# Shaping a Helical Minibinder Against EzrA

A tyrosine flanked by leucines and acidic side chains marks the binding site on EzrA, the septation ring formation regulator of Streptococcus. The starting design, a minibinder of 68 residues, lays two helices along this surface. All structures here are predicted, and every verdict on binding is computed from them rather than measured.

Target sequence: MVREISRKVDHLEAVIKKYKAELDTLEDDYNFQRRQLEEAAFDLDDLNRSLNDYYEETYEEVAADLRQQEEDTSEAFMVLNNLIAEYMDATELSYQKERQHLDDKQEELFQAYQKERIGTEDAIDDCLAQRKRLLAF

Starting binder: MRDDPRKEYDKILKEGRRDFKRQLRLAIRAAQSGNYDELREIRRSLREDSAAYDFLRFALAREREDER

Backbone model:
């Protein structure tokens, strides 16, 4: 009886240790994937800023060239303004779409992680309750 | 060769930026010359082959590479 209880307790402790290692693996995997998505978001924000800076730089450069011309430049400025605005609008729409997609992936990743973590924690709690019953007597 | 997709993106962006500026100047010259058919064609080409559209495509495609 004492030897059989000791074997059962040893088994439960081994199973608990295995589940706790699984929790560590889950946490590490989640943190790695979360960091990848955060890095992608930072890179996307930086790229969006870089493109908008380039559009403004290009506008100023071309506008300066147009102001040096002796001919009427009103139509040329209209073309410059319209094309730059088109590119800025397209860049903003793509940025918003991709930013939302990254946000959605981050939420999906978190929900999957939480589901697995809770399931493993429940399994540990069940093992601890069994161990407590064996040791209480 | 293509071990670092970030280097490939940077290369495409650099080439696209130079092409965007050149095509923008050509569009302005076409307008000043009264070549409105040429202007319309350059604007269509800029929308389809521009660095902004390459940025849009690479931003959207980056997600596929992250899913390995």
């Amino acid at each position: 009886m004492v030897r059989e209880i000791s074997r059962k307790v040893d088994h439960l402790e081994a199973v608990i240790k295995k589940y706790k290692a699984e929790l560590d693996t889950l946490e590490d995997d989640y943190n790695f994937q979360r960091r990848q998505l955060e890095e992608a978001a930072f890179d996307l924000d930086d790229l969006n800023r870089s493109l908008n800076d380039y559009y403004e730089e290009t506008y100023e450069e071309v506008a300066a060239d147009l102001r040096q011309q002796e001919e009427d430049t009103s139509e040329a400025f209209m073309v410059l303004n319209n094309l730059i605005a088109e590119y800025m609008d397209a860049t903003e729409l793509s940025y918003q779409k991709e930013r939302q997609h990254l946000d959605d992936k981050q939420e999906e990743l978190f929900q999957a992680y939480q589901k697995e973590r809770i399931g493993t924690e429940d399994a540990i709690d069940d093992c601890l309750a069994q161990r407590k019953r064996l040791l209480a007597f | 060769m293509r071990d670092d997709p970030r280097k490939e993106y940077d290369k495409i962006l650099k080439e696209g930026r130079r092409d965007f500026k050149r095509q923008l100047r050509l569009a302005i010259r076409a307008a000043q010359s009264g070549n409105y058919d040429e202007l319309r064609e350059i604007r269509r080409s800029l929308r389809e082959d521009s660095a902004a559209y390459d940025f849009l495509r690479f931003a959207l495609a980056r997600e596929r590479e992250d899913e390995r």

That tyrosine is target Y87, and binder F20, L46 and S50 gather around it. Each candidate below is compared with the parent sequence, meaning the best design so far.

## 1. Q32N

Under Q32N, predicted binding to the target is worse. Binder Q32, in the first helix, hydrogen-bonds to target Q69 and rests against target A76. Asparagine keeps the amide but is one carbon shorter, which may matter in this parent sequence, although the candidate yields no reliable structure to check. The change is dropped.

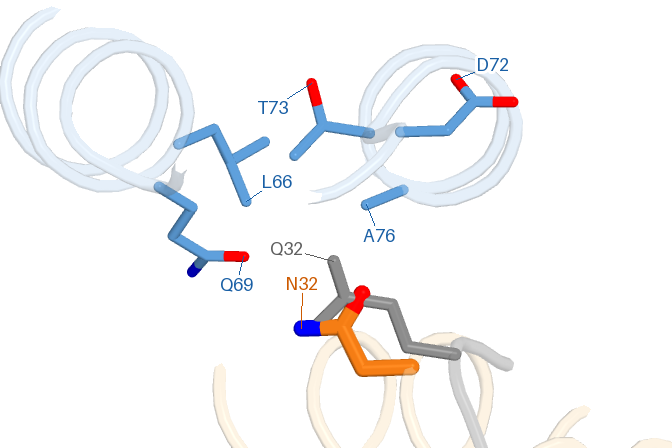
Q32N near target L66, Q69, D72, T73 and A76, with the old side chain gray, the new one orange and target residues blue. Throughout, dashed lines are the polar contacts of just the one model drawn; some don't hold up in repeat predictions, and the text doesn't count them.

## 2. Q32N, L46P and L60E

As a variant of the parent sequence, the candidate with Q32N, L46P and L60E is predicted to be a far weaker binder. In the second helix, binder L46 lies against target L83 and Y87, while binder L60 has no lasting contact. Proline could both remove packing and distort the helix, but the complex cannot be modelled with confidence, and neither new change is tested alone. The starting design remains the parent sequence.

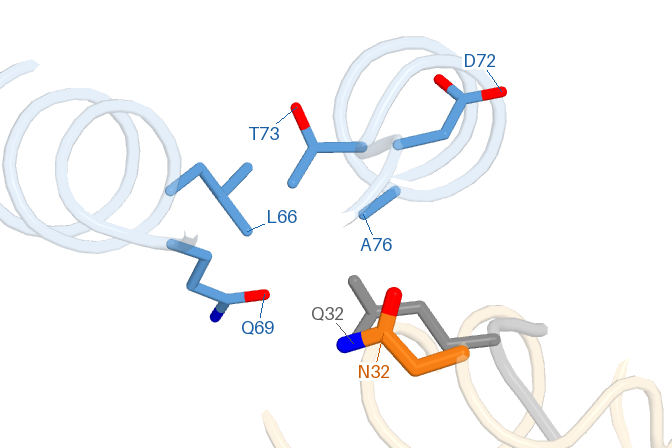
Q32N beside target L66, Q69, D72, T73 and A76.

## 3. R17L

The binder receives R17L, and predicted binding stays about the same. Binder R17, in the first helix, hydrogen-bonds to target S50 and contacts target Y54. Leucine gives up the former, keeps the latter and reaches target L51. The binder also shifts, bringing its L56 against target L51 and Y95. New nonpolar packing may offset what is lost, and the change is not kept.

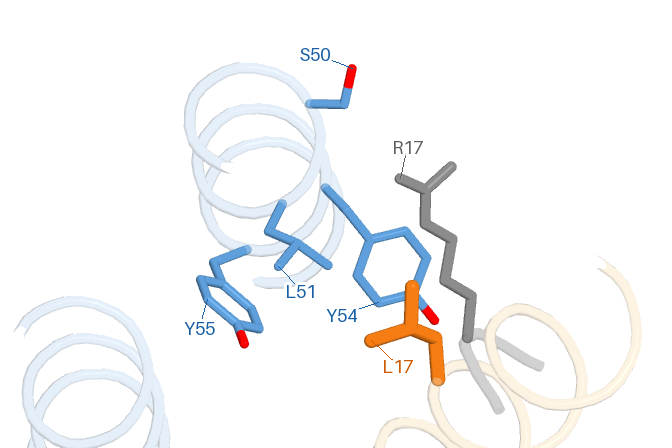
R17L with target S50, L51, Y54 and Y55.

## 4. I28V and R43L

In our computational screen, I28V with R43L is predicted to weaken binding. Binder I28 sits against target A76 and V79, while binder R43 lies along target L83 and forms a salt bridge with target E86. Valine offers less nonpolar surface, and leucine cannot pair with a carboxylate. Without a dependable structure, either could be responsible. Both are discarded.

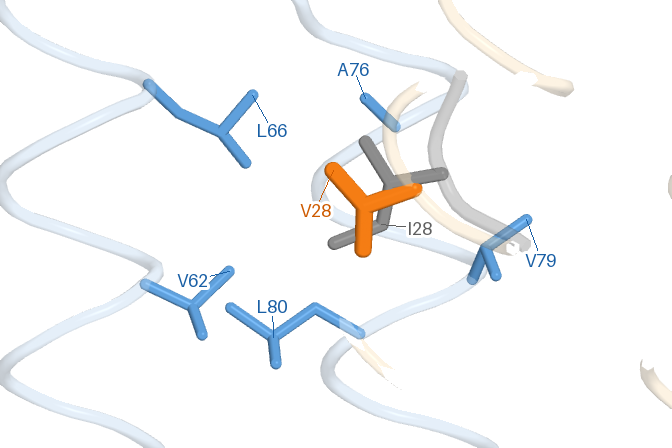
I28V among target V62, L66, A76, V79 and L80.

## 5. K21T

The prediction for K21T is a setback. Binder K21, in the first helix, lays its hydrocarbon stem against target Y54 and T58 and pairs its charged tip with target E61. Short, neutral threonine probably cannot do both jobs, though this candidate's placement is uncertain. Lysine stays.

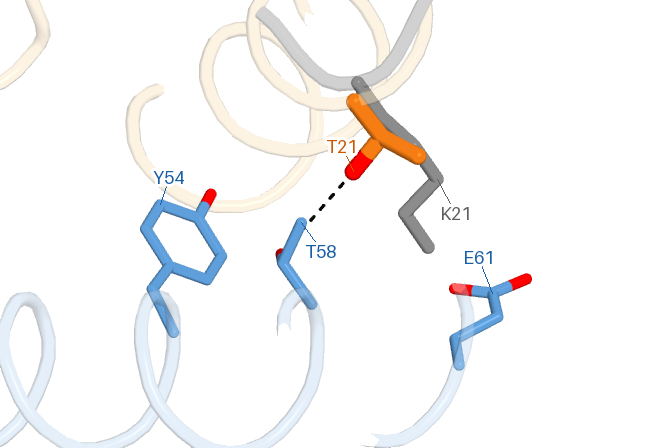
K21T with target Y54, T58 and E61.

## 6. R17K

In the R17K variant, the modelled association with the target is stronger than in the parent sequence. Lysine keeps the positive charge, the packing against target Y54 and the backbone hydrogen bond with that residue, but loses the hydrogen bond to target S50. No new contact explains the gain. Together with R17L, the result suggests that the bond to target S50 is dispensable. R17K is carried forward.

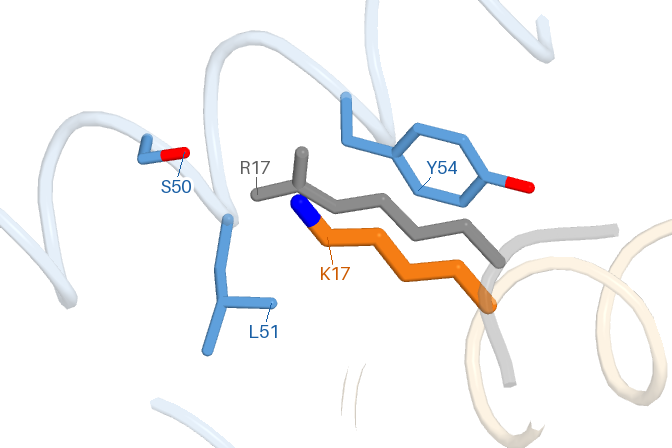
R17K beside target S50, L51 and Y54.

## 7. K21H, L24F and R68N

Under K21H, L24F and R68N, computed binding is far worse. In the parent sequence, binder K21 pairs with target E61, binder L24 fits against target L80 and L83, and the binder's terminal R68 touches target F32. Histidine is mostly uncharged, and phenylalanine may crowd a space that suits leucine. These remain inferences, since no trustworthy complex emerges and the changes arrive together. None is retained.

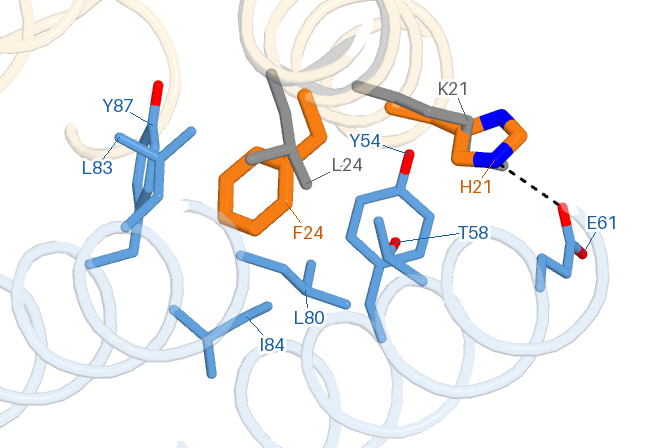
L24F and K21H with target Y54, T58, E61, L80, L83, I84 and Y87.

## 8. G16H, A51V and A59R

Relative to the parent sequence, the candidate with G16H, A51V and A59R is a stronger predicted binder. Previously, binder G16 and A59 have no stable partners, and binder A51 only grazes target Y87.

Now H16, in the binder's first helix, hydrogen-bonds to target Y55 and meets the rings of target Y55 and Y87. In the second helix, binder V51 nestles against target Y87 and T91, while binder R59 reaches target H101 and forms a salt bridge with target E98. Larger side chains appear to fill unused space, though their separate contributions are unknown. All three enter the parent sequence.

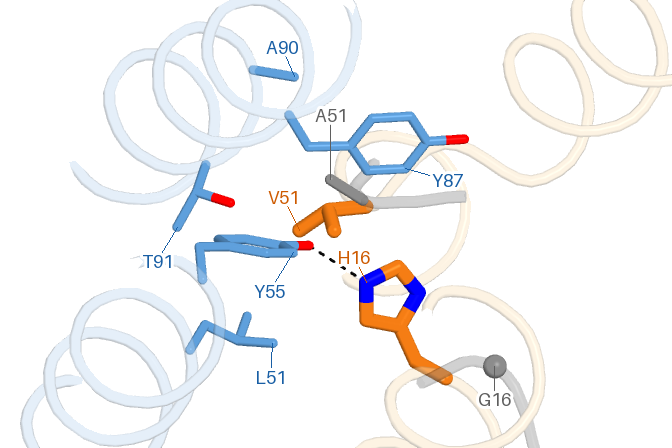
A51V and G16H with target L51, Y55, Y87, A90 and T91.

## 9. R47P and A52H

Two changes are made to the second helix, R47P and A52H, and the expected outcome for binding is an improvement. Binder position 47 trades a salt bridge with target E86 for packing against target E86 and Y87. Binder H52, like the alanine before it, only brushes target S94. Elsewhere, binder H16 gains contact with target L51, while binder L13 leaves target L47.

Proline usually disturbs a helix, but here its compact ring may help the binder settle. Neither change can be credited alone, and both are kept.

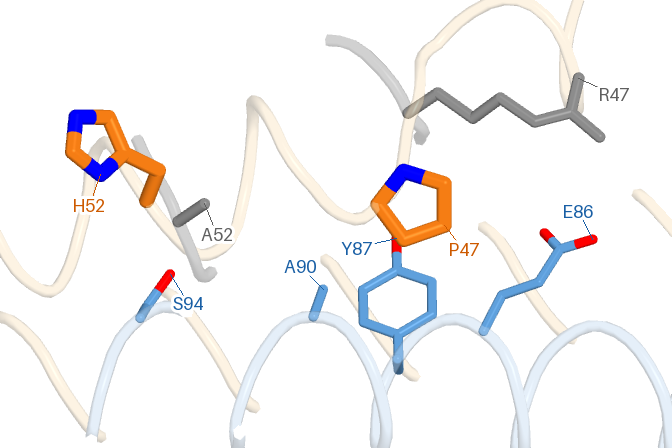
R47P and A52H near target E86, Y87, A90 and S94.

## 10. F58M

Our screen predicts that F58M weakens binding. Binder F58, in the second helix, covers target D43, L44 and L47, whereas methionine finds no consistent partner. The binder shifts, and its I28 loses contact with target V79. A broad, rigid ring seems to suit this patch better than a flexible chain, so phenylalanine remains.

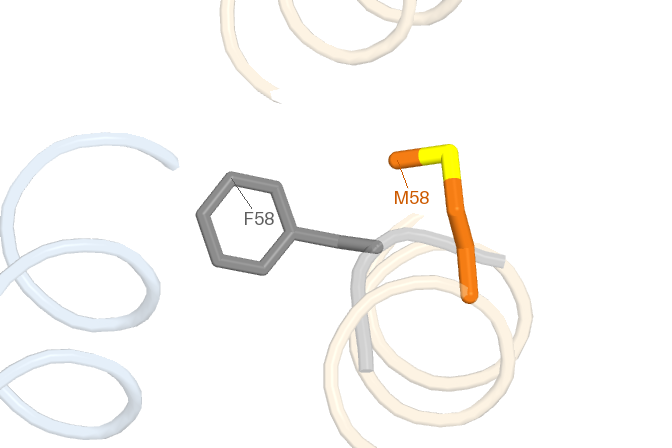
F58M, with the old binder laid onto the new pose and no target residue close enough to draw.

## 11. K7R

K7R amounts to a neutral change in predicted binding. Neither lysine nor arginine engages the target steadily from this early position in the first helix, and the charge is conserved. The parent sequence stands.

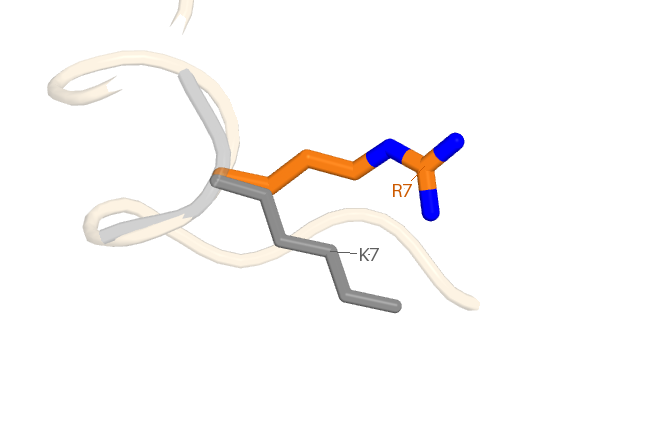
K7R, with no target residue near enough to show.

## 12. P5Y

In the P5Y variant, the bond with the target is predicted to be stronger than in the parent sequence. Binder P5, near the start of the first helix, makes no persistent contact. Tyrosine leans against target D43 and hydrogen-bonds to it, a natural pairing of hydroxyl and carboxylate. Binder Y9 and R62 also gain hydrogen bonds to the backbones of target L47 and Q36, respectively. The benefit plausibly comes from securing this end of the interface, and P5Y is adopted.

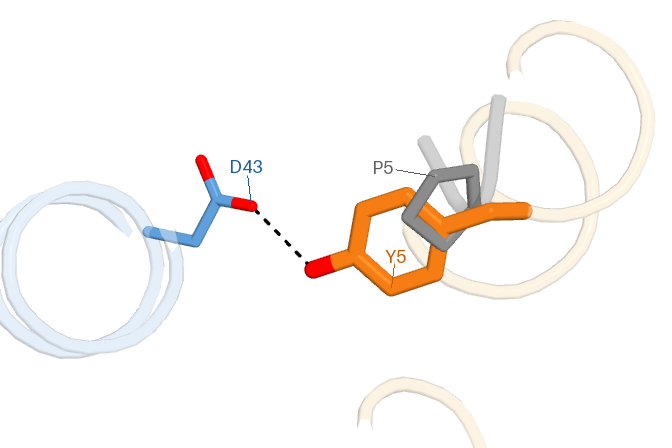
P5Y beside target D43.

## 13. R43L

Under R43L alone, modelled binding is far worse. Leucine preserves the contact that binder R43 makes with target L83, but the salt bridge to target E86 disappears. Farther away, binder D66 stops packing against target Q36. The charge pair is the likeliest explanation, particularly since R47P has already removed another bridge to the same glutamate. This reading also fits candidate 4. Arginine stays.

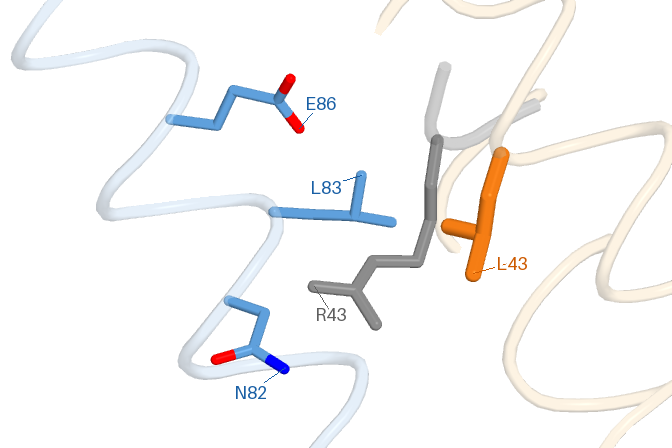
R43L with target N82, L83 and E86.

## 14. L24V and Q32N

As a variant of the parent sequence, L24V with Q32N is predicted to bind about equally well. Binder V24 keeps target L83 and exchanges target L80 for T58, while binder I28 picks up target V62, L66 and A76. Binder N32 still hydrogen-bonds to target Q69 but no longer touches target A76. Repacking along the first helix may compensate for the smaller side chains. Neither change is carried forward.

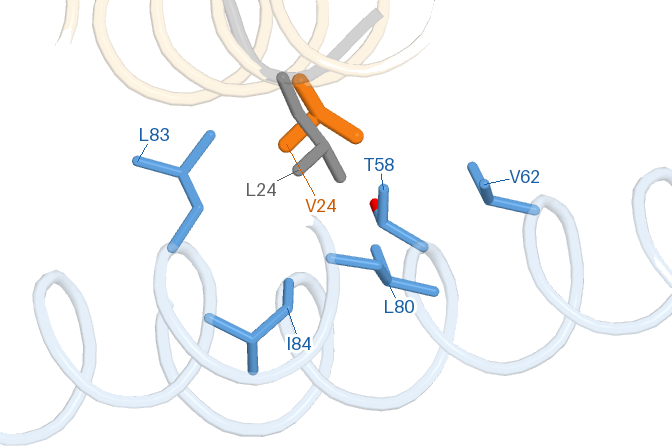
L24V among target T58, V62, L80, L83 and I84.

## 15. D3A and Q32N

The binder receives D3A and Q32N, with essentially no change in expected binding. Binder position 3 has no regular target partner before or after. Binder N32 again holds target Q69 and releases target A76, which binder I28 takes up. The contrast with candidate 1 suggests that the cost of Q32N depends on the surrounding sequence. The parent sequence is unchanged.

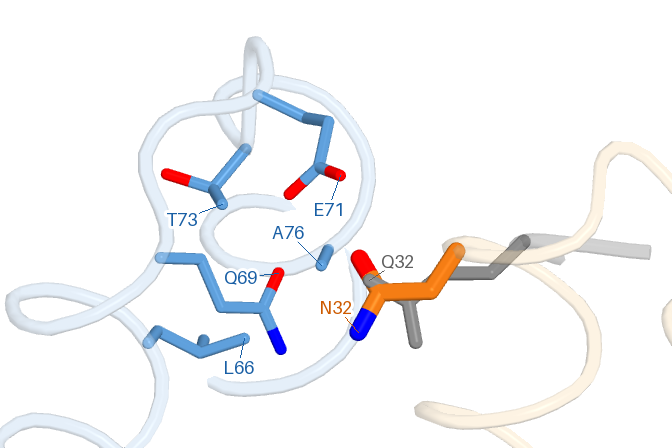
Q32N near target L66, Q69, E71, T73 and A76.

## 16. K17M, A31R and F55V

In our computational screen, K17M, A31R and F55V together are predicted to weaken binding greatly. Binder M17 still lies against target Y54, and binder R31 adds a salt bridge to target E75, which alanine merely touches.

The conspicuous loss is in the second helix. Binder F55 sits among target L44, L47, L51, T91, S94, Y95 and E98, and valine holds none of them. The binder shifts, and its Y5 separates from target D43. Emptying this pocket is the probable cause, although F55V is not tested alone. All three changes are rejected.

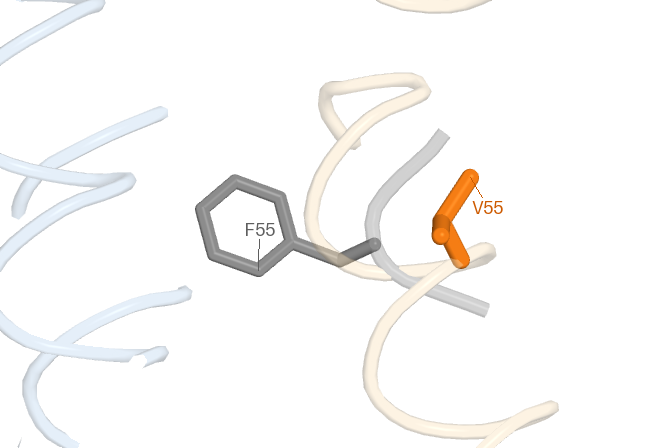
F55V, with the old binder superimposed on the new pose and no target residue within drawing range.

## 17. Y36W

The prediction for Y36W is roughly neutral. Binder Y36, early in the second helix, both rests on target E75 and hydrogen-bonds to it. Tryptophan retains only the packing, and binder A31 loses contact with the same glutamate. The hydrogen bond apparently contributes little here. The change is not adopted.

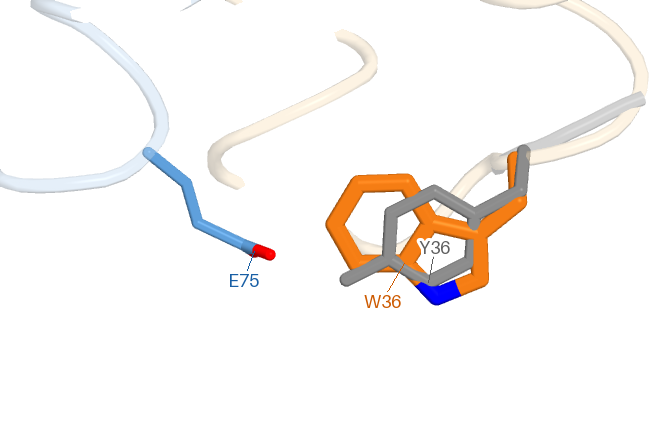
Y36W beside target E75.

## The resulting design

The best design overall is candidate 12, which carries P5Y, G16H, R17K, R47P, A51V, A52H and A59R. It is predicted to bind far better than the starting design, and its interface is modelled with confidence.

Final binder: MRDDYRKEYDKILKEHKRDFKRQLRLAIRAAQSGNYDELREIRRSLPEDSVHYDFLRFRLAREREDER

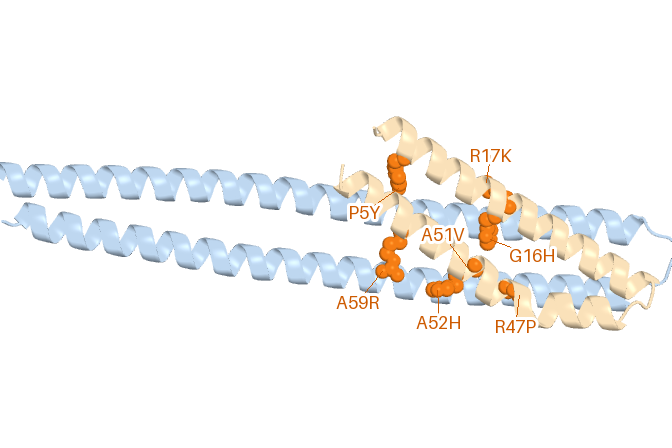
The whole final complex, with the target pale blue, the binder pale orange and side chains that differ from the start as orange spheres.

## What EzrA wants from a binder

The predictions favor aromatic side chains along the target's stripe of leucines and tyrosines. Binder F55 fills the pocket between target L44, L47, L51 and Y95, with binder F58 covering the adjacent patch. Binder F20 lies among target Y54, Y55 and Y87, although no candidate tests it. Tyrosine at binder position 5 adds a hydrogen bond to target D43. Binder H16, V51 and R59 are favored as a group, as are binder P47 and H52.

Along the acidic margins, the predictions favor long, positive side chains, especially binder R43 opposite target E86 and binder K21 opposite target E61. At binder position 17, beside target Y54, lysine is preferred to arginine.

The changes to avoid, by these predictions, are those that remove the charge at binder position 21 or 43, or the ring at position 58 and probably 55. Binder L46P and L24F are suspect, but appear only in combinations. A salt bridge or hydrogen bond must be judged where it sits: those from binder positions 36 and 47 can be given up in the candidates tested, whereas losing the one from position 43 accompanies a large fall in predicted binding.